# Reshaping an antibody against a Bosea DUF6894 protein

Our target is a DUF6894 domain-containing protein from unclassified Bosea: MPLYRFAVTDGQHLDRTDAIELSSETVAVKEAHRALAELIADLPNGARAELRISVENETGEAIYQAQLTFRGEAIFAGREKDGETKL

Our starting antibody Fv, numbered sequentially along each chain, is: VH: QVQLVQSGAEVKKPGASVKVSCKAFGYRFQLNDIHWVRQAPGQGLEWVGWISVLVGYANYAQKFQGRVTMTRDTSISTAYMELSRLRSDDTAVYYCARKNSRLDAFDIWGQGTMVTVSS VL: DIQMTQSPSSVSASVGDRVTIACRASESIGTDLNWYQQRPGKAPQLLIYAASSLHSGVPSRFSGSGSGTDFTLTINSLQPEDFATYYCQQSYSQPLTFGGGTKLEIK

The predicted pose of the binder on its target:
Amino acid sequence: MPLYRFAVTDGQHLDRTDAIELSSETVAVKEAHRALAELIADLPNGARAELRISVENETGEAIYQAQLTFRGEAIFAGREKDGETKL
Amino acid sequence: QVQLVQSGAEVKKPGASVKVSCKAFGYRFQLNDIHWVRQAPGQGLEWVGWISVLVGYANYAQKFQGRVTMTRDTSISTAYMELSRLRSDDTAVYYCARKNSRLDAFDIWGQGTMVTVSS
Amino acid sequence: DIQMTQSPSSVSASVGDRVTIACRASESIGTDLNWYQQRPGKAPQLLIYAASSLHSGVPSRFSGSGSGTDFTLTINSLQPEDFATYYCQQSYSQPLTFGGGTKLEIK
Repeated sequence: MPLYRFAVTDGQHLDRTDAIELSSETVAVKEAHRALAELIADLPNGARAELRISVENETGEAIYQAQLTFRGEAIFAGREKDGETKL
Repeated sequence: QVQLVQSGAEVKKPGASVKVSCKAFGYRFQLNDIHWVRQAPGQGLEWVGWISVLVGYANYAQKFQGRVTMTRDTSISTAYMELSRLRSDDTAVYYCARKNSRLDAFDIWGQGTMVTVSS
Repeated sequence: DIQMTQSPSSVSASVGDRVTIACRASESIGTDLNWYQQRPGKAPQLLIYAASSLHSGVPSRFSGSGSGTDFTLTINSLQPEDFATYYCQQSYSQPLTFGGGTKLEIK
């Protein structure tokens, strides 16, 4: 089976897996998308994130890249917040 | 504080299975791979295998193929190693370790889990 | 599989001494070699990665050198807390393998 590596960055750190046997590039791309989705599940309230994942083939060439940009905000009722205190 | 905390010591009979847990604290669990290393009493270190926490795929040293399974649960930041068909020469301390991909080295180790296999 | 051979298996030395530990790989691993310290009853701790790079918080009296197949760990001005067993480990290819260890005893 072909070998793939996954490299993930949040803009500050780059983390790369060792080579993983996967049946196809299509499967590797699907796993990359799943990994991005799972990474945002643990973000705290009010988080911002920009995550990039690359799929690399066995020669180390990037064959696919995906980026996810996330921003969550709490909606305050009865509390003051910058730009919302006029309500 | 970055750390790995492992489950407690186990005593097993030959032929049984053991499942050791390794819980991560203080870092994004998915962003680093987990390796397992064992040490028999008075002996050196032996690599058992690893799991990609990011994608959940594992690979094992040949001598453990068919007897070891490595898994993880990202919702509780925990990795697992299960070793089956235990025999007396599996008696060892089992460590989990984070492989730092930038250093290509084990920079954080769990405290170890003693597994004793005796009749 | 890449075999890692450490020598000596044990060494006895005094505080203030210089100690050198050798590690040999059965085939070239470039600089993909790490050193760990293990105190009795404790997990290993990373000392040196990439043959010669000191890990954060490791005293400068520790140094590593070598490439290819022959590597050394040197401890200058030995201190009482350096009593431990030292392991080399290759990170070049799986299965990852360790040296047999060198037990350092302080007189």

Every structure and outcome that follows is a computed prediction, unverified by measurement.

## 1. Heavy-chain L54R

The L54R variant, modelled with the target, is seemingly a weaker binder than the starting design. Leu54, in CDR-H2, nestles against target Val8, Thr17, Ala35 and Leu39. With arginine, no reliable pose emerges, probably because this largely nonpolar patch accommodates charge poorly. The start remains our working design.

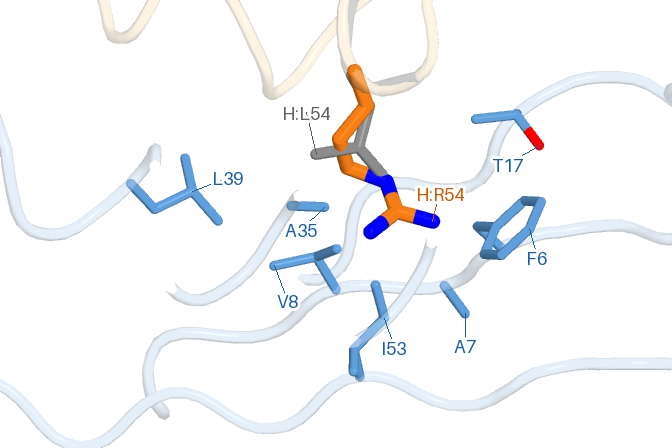
Heavy-chain L54R is overlaid on the earlier pose, with the old side chain gray, the new one orange, and target residues including Val8, Ala35 and Leu39 blue. Each close-up shows one of several predicted models, with close polar atoms joined by dashes; some don't hold up in repeat predictions, and the text doesn't count them.

## 2. Heavy-chain L31F

With L31F, predicted binding comes out stronger. In CDR-H1, Leu31 touches target Val8, Asp15 and Leu39. Phenylalanine keeps these and adds Thr9, Asp10 and His13, suggesting that a broad ring covers this surface better. We carry it forward.

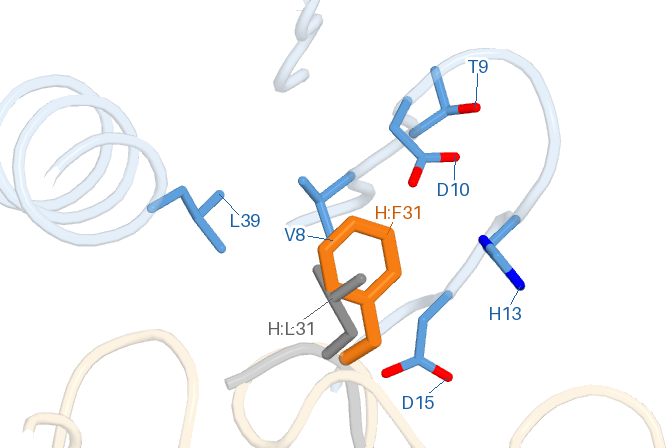
Heavy-chain L31F appears with target Val8, Thr9, Asp10 and His13.

## 3. Heavy-chain S101A

Introducing S101A is expected to lower binding. Ser101, in CDR-H3, hydrogen-bonds to target Asp15, whereas alanine merely rests against it. The missing hydroxyl probably explains the loss, and serine stays.

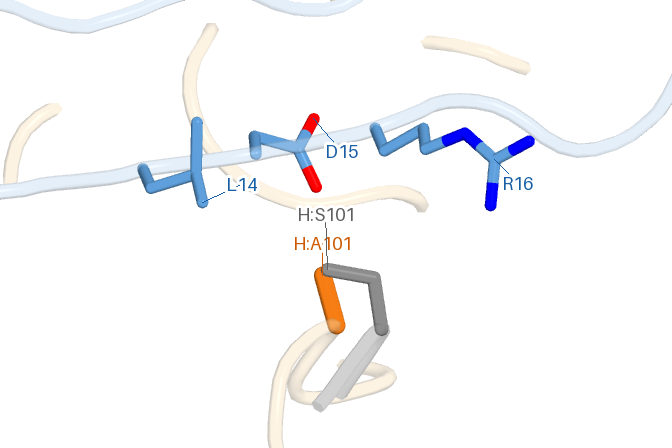
Heavy-chain S101A appears with target Asp15 and Arg16.

## 4. Heavy-chain R28K

If R28K is made, binding is likely to be comparable. Arg28, in CDR-H1, hydrogen-bonds to the backbone of target Leu39, while lysine forms a salt bridge with target Asp10. One interaction may compensate for the other. We keep arginine.

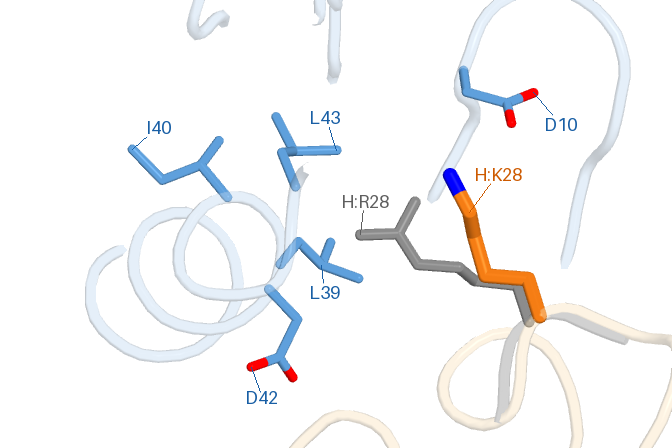
Heavy-chain R28K appears with target Asp10 and Leu39.

## 5. Heavy-chain D33E

The predicted effect of D33E is neutral. Either acid at this CDR-H1 position hydrogen-bonds to the backbone of target Asp18 while sitting near its negative charge. Glutamate adds packing but presumably leaves the repulsion unresolved. Aspartate stays.

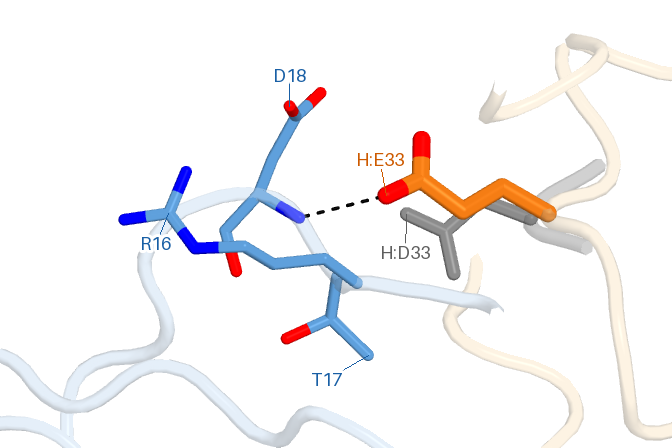
Heavy-chain D33E appears with target Thr17 and Asp18.

## 6. Heavy-chain R28E and N32D

Modelled with both R28E and N32D, the antibody seems a far weaker binder. In CDR-H1, Arg28 bonds to the target's Leu39 backbone, and the Asn32 backbone bonds to target Asp15. The variant has no dependable pose. Added acids may be repelled by this acidic region, though we cannot apportion the blame. Neither is kept.

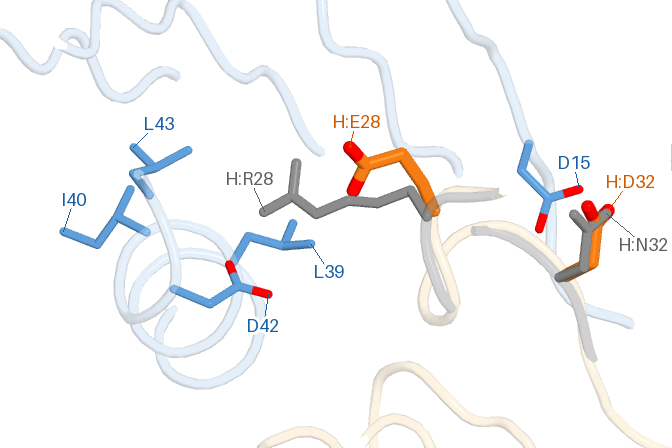
Heavy-chain R28E and N32D are overlaid on the earlier pose, with target Asp15, Leu39 and Asp42.

## 7. Heavy-chain K99F

With K99F, computed binding about equals the working design's. CDR-H3 loses a salt bridge to target Asp18, and the ring only grazes target Asp15. Elsewhere, heavy-chain Asp33 and Thr74 gain contacts with target Thr17 and Glu38, respectively, while heavy-chain Phe31 leaves Asp15. These changes may cancel out, and we retain lysine.

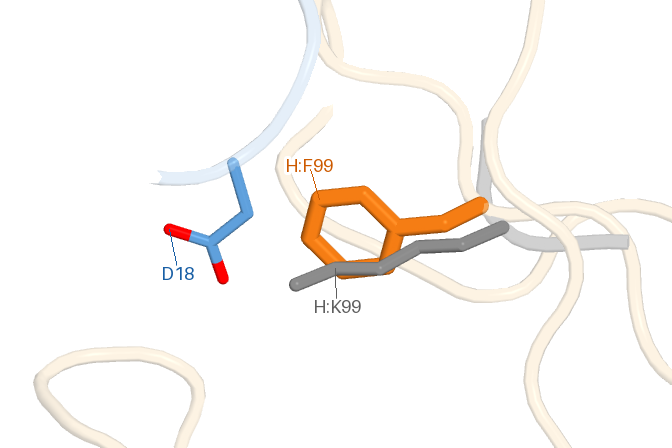
Heavy-chain K99F appears with target Asp18.

## 8. Heavy-chain V55I and light-chain Q94R

Introducing V55I with Q94R is predicted to raise binding. In CDR-H2, the larger isoleucine keeps valine's contacts with target Phe6 and Glu31 and also reaches Ile20. In CDR-L3, glutamine only brushes target Asp18, whereas arginine hydrogen-bonds to the target's Ala19 backbone. Heavy-chain Tyr57 also shifts from target Leu22 and Glu31 to Glu21. Either substitution could be responsible, and both join the working design.

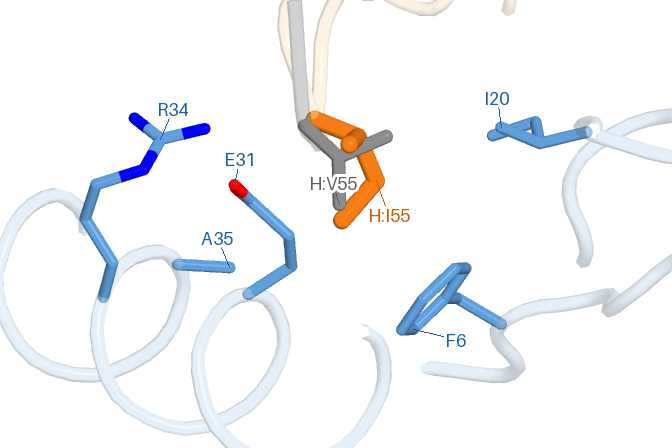
Heavy-chain V55I appears with target Phe6, Ile20 and Glu31.

## 9. Heavy-chain Q30R

If Q30R is made, we expect poorer binding. Gln30, in CDR-H1, lies against target Leu39. Arginine keeps that contact and adds salt bridges to target Glu38 and Asp42, plus a bond to the Glu38 backbone. But consider its neighbours: heavy-chain Arg28 loses its bond to Leu39, and heavy-chain Phe31 loses target Thr9 and Asp10. That disruption may outweigh the gains, so glutamine stays.

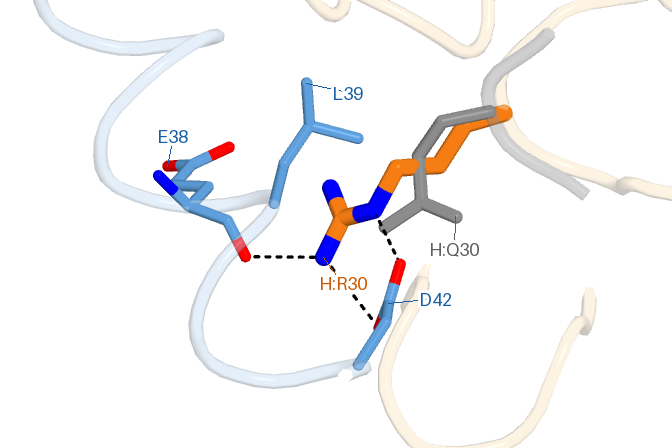
Heavy-chain Q30R appears with target Glu38, Leu39 and Asp42.

## 10. Heavy-chain R102S

The computed effect of R102S is neutral. At this stage, neither residue at this CDR-H3 position touches the target consistently. Heavy-chain Leu54 picks up target Leu39 without evident benefit. We keep arginine.

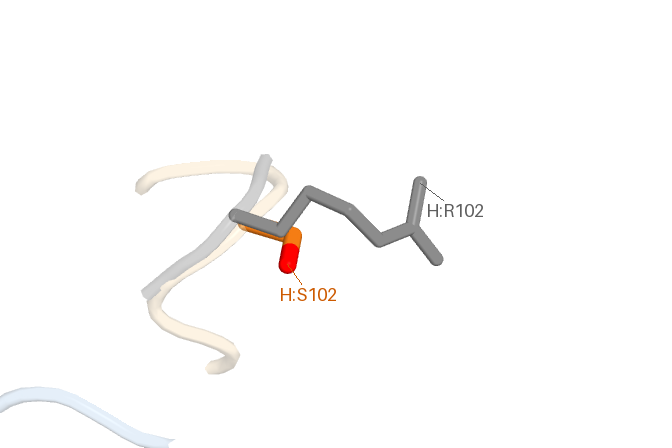
Heavy-chain R102S appears with no target residue close enough to draw.

## 11. Heavy-chain G56D

The modelled G56D variant is seemingly a stronger binder. Neither glycine nor aspartate at this CDR-H2 position makes a lasting target contact. Heavy-chain Leu54 gains target Leu39, but we just saw that in a neutral variant, so the contacts do not explain this result. We carry Asp56 forward.

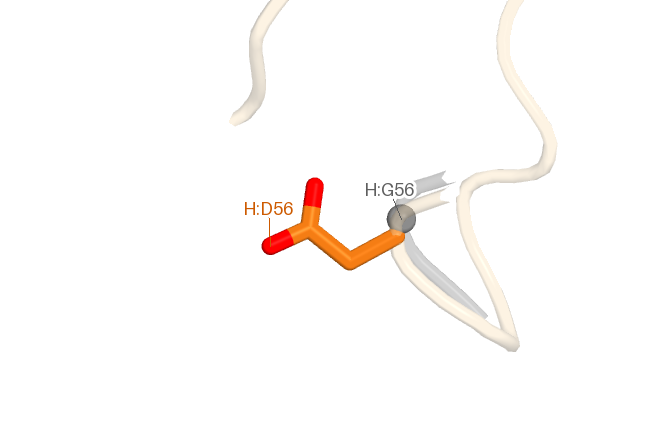
Heavy-chain G56D appears with no target residue in drawing range.

## 12. Heavy-chain S101K

With S101K, predicted binding comes out much weaker. Serine hydrogen-bonds to target Asp15 and the Arg16 backbone, and lysine trades both for a salt bridge to Asp18. Heavy-chain Arg28, Asn32 and Asp33 also lose hydrogen bonds, although Arg28 gains a bridge to target Asp10. Together with the alanine result, this suggests the site needs a small hydrogen-bonding side chain. Serine stays.

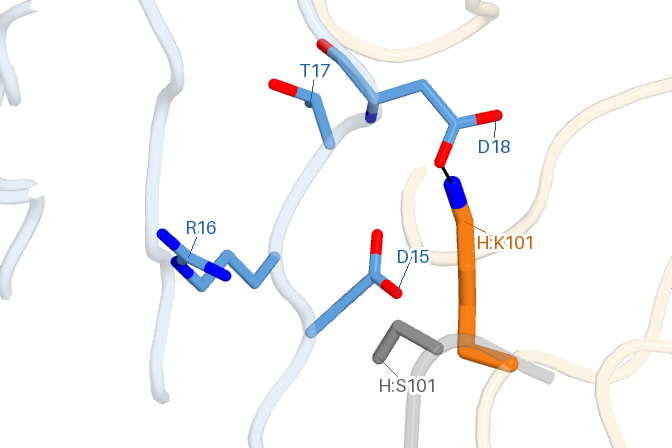
Heavy-chain S101K appears with target Asp15, Arg16 and Asp18.

## 13. Heavy-chain I55K

Introducing I55K is expected to lower binding sharply. Isoleucine fits against target Phe6, Ile20 and Glu31, while the lysine variant cannot be placed with confidence. Despite the nearby glutamate, this site appears to prefer nonpolar packing. We retain isoleucine.

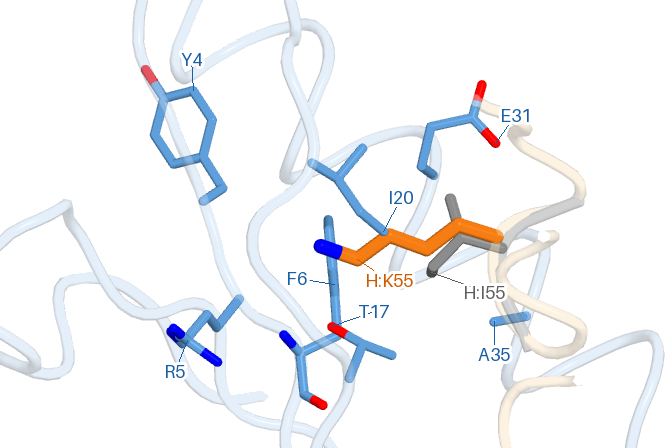
Heavy-chain I55K is overlaid on the earlier pose, with target Phe6, Ile20 and Glu31.

## 14. Heavy-chain K99R

If K99R is made, binding is predicted to be better. In the working design, Lys99 now scarcely reaches target Asp18. Arginine lies against it and hydrogen-bonds to the target's Arg16 backbone. Its longer reach and flat guanidinium group plausibly outweigh the like charge of nearby target Arg5. We adopt it.

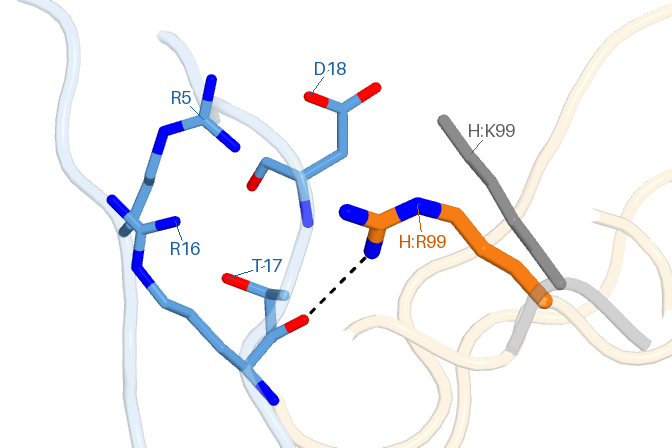
Heavy-chain K99R appears with target Arg5, Arg16 and Asp18.

## 15. Heavy-chain F31I

The modelled effect of F31I is strongly detrimental. Isoleucine keeps target Val8 and touches Asp15, but gives up Thr9, Asp10, His13 and Leu39. Apparently hydrophobicity is insufficient without the ring's breadth. Phenylalanine stays.

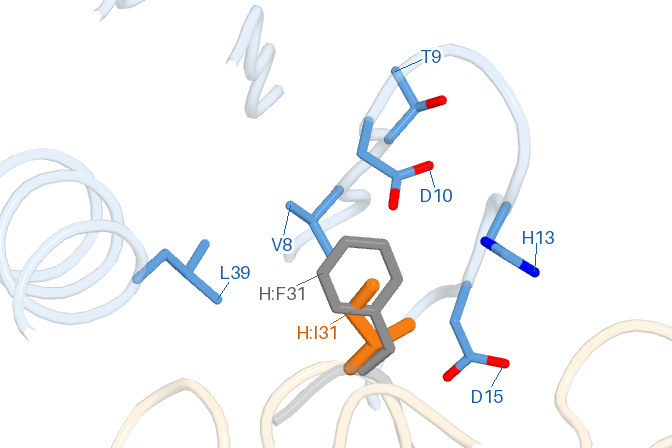
Heavy-chain F31I appears with target Val8, His13, Asp15 and Leu39.

## 16. Heavy-chain Q30F and Y57M

The variant combining Q30F and Y57M is modelled as a weaker binder. Phe30 extends beyond target Leu39 to Glu38 and Asp42. In CDR-H2, Met57 keeps target Ile20 but exchanges Glu21 for Leu22, forfeiting tyrosine's hydrogen bond to the Glu21 backbone. Heavy-chain Arg28 and Ser101 lose bonds to target Leu39 and Asp15, respectively. Lost hydrogen bonding may be the cost, but neither substitution is isolated. We keep neither.

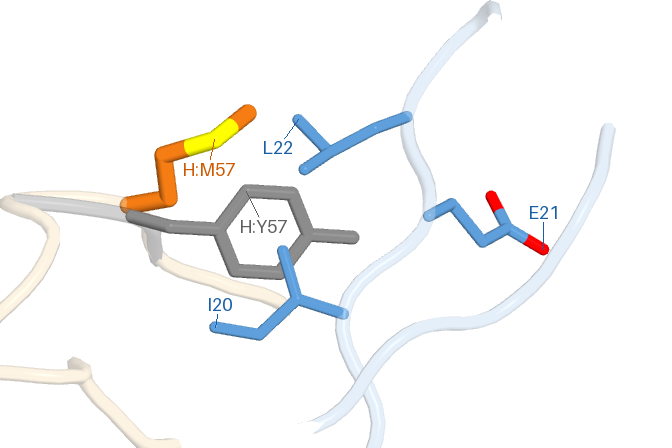
Heavy-chain Y57M appears with target Ile20, Glu21 and Leu22.

## 17. Heavy-chain F31L and I55V

With F31L and I55V, both reversions, computed binding comes out far weaker. Leu31 retains only target Val8 from the ring's footprint, while Val55 touches the same residues as isoleucine. The heavy-chain Ser101 backbone also loses its bond to target Asp15. The earlier variants at position 31 point toward the missing ring, although valine may contribute. Neither reversion is kept.

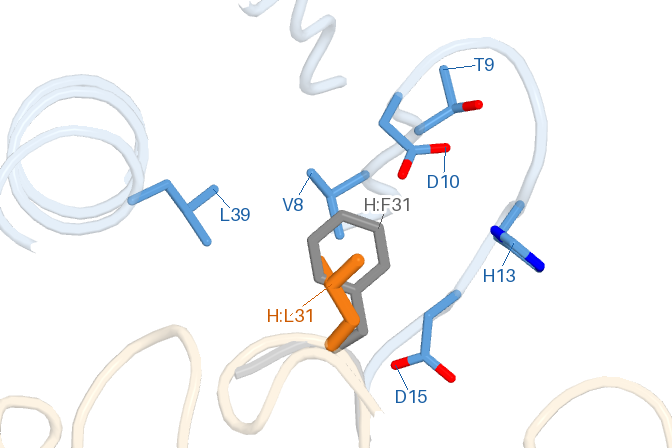
Heavy-chain F31L appears with target Val8, Thr9, Asp10 and His13.

## What this target wants

Our best design carries heavy-chain L31F, V55I, G56D and K99R with light-chain Q94R. It is predicted to bind far better than the start, through a confidently modelled interface.

Its sequence is: VH: QVQLVQSGAEVKKPGASVKVSCKAFGYRFQFNDIHWVRQAPGQGLEWVGWISVLIDYANYAQKFQGRVTMTRDTSISTAYMELSRLRSDDTAVYYCARRNSRLDAFDIWGQGTMVTVSS VL: DIQMTQSPSSVSASVGDRVTIACRASESIGTDLNWYQQRPGKAPQLLIYAASSLHSGVPSRFSGSGSGTDFTLTINSLQPEDFATYYCQQSYSRPLTFGGGTKLEIK

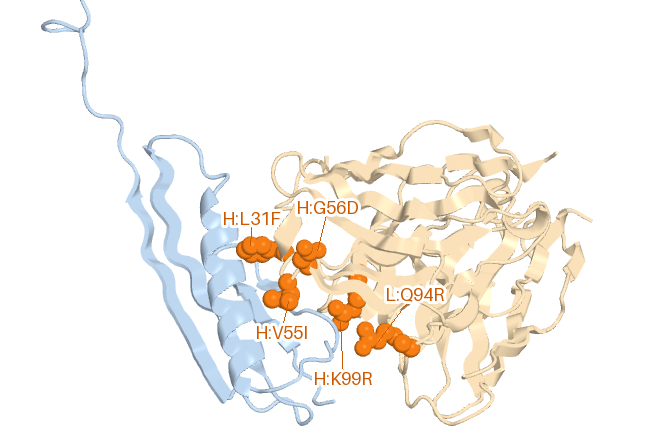
The final complex shows the target in pale blue, the antibody in pale orange and the substituted side chains as orange spheres.

So what do the predictions favor? First, they favor nonpolar packing from the heavy chain: an aromatic ring at 31 spanning target Val8, His13 and Leu39, leucine at 54 between the target's strand and helix, and isoleucine at 55 against target Phe6 and Ile20.

Second, they favor hydrogen bonds along the target from Asp15 to Glu21, often to its backbone. These come from a small serine at heavy-chain 101 and a long arginine at 99, with less direct evidence for heavy-chain Tyr57 and light-chain Arg94. Aspartate at heavy-chain 56 is also favored, for reasons that remain unclear.

Finally, on the heavy chain, the predictions discourage positive charge at 54 or 55, paired acids at 28 and 32, smaller aliphatic residues at 31, and probably extra bulk at 30. They also caution against chasing salt bridges when the price is the packing and hydrogen bonds of neighbouring residues.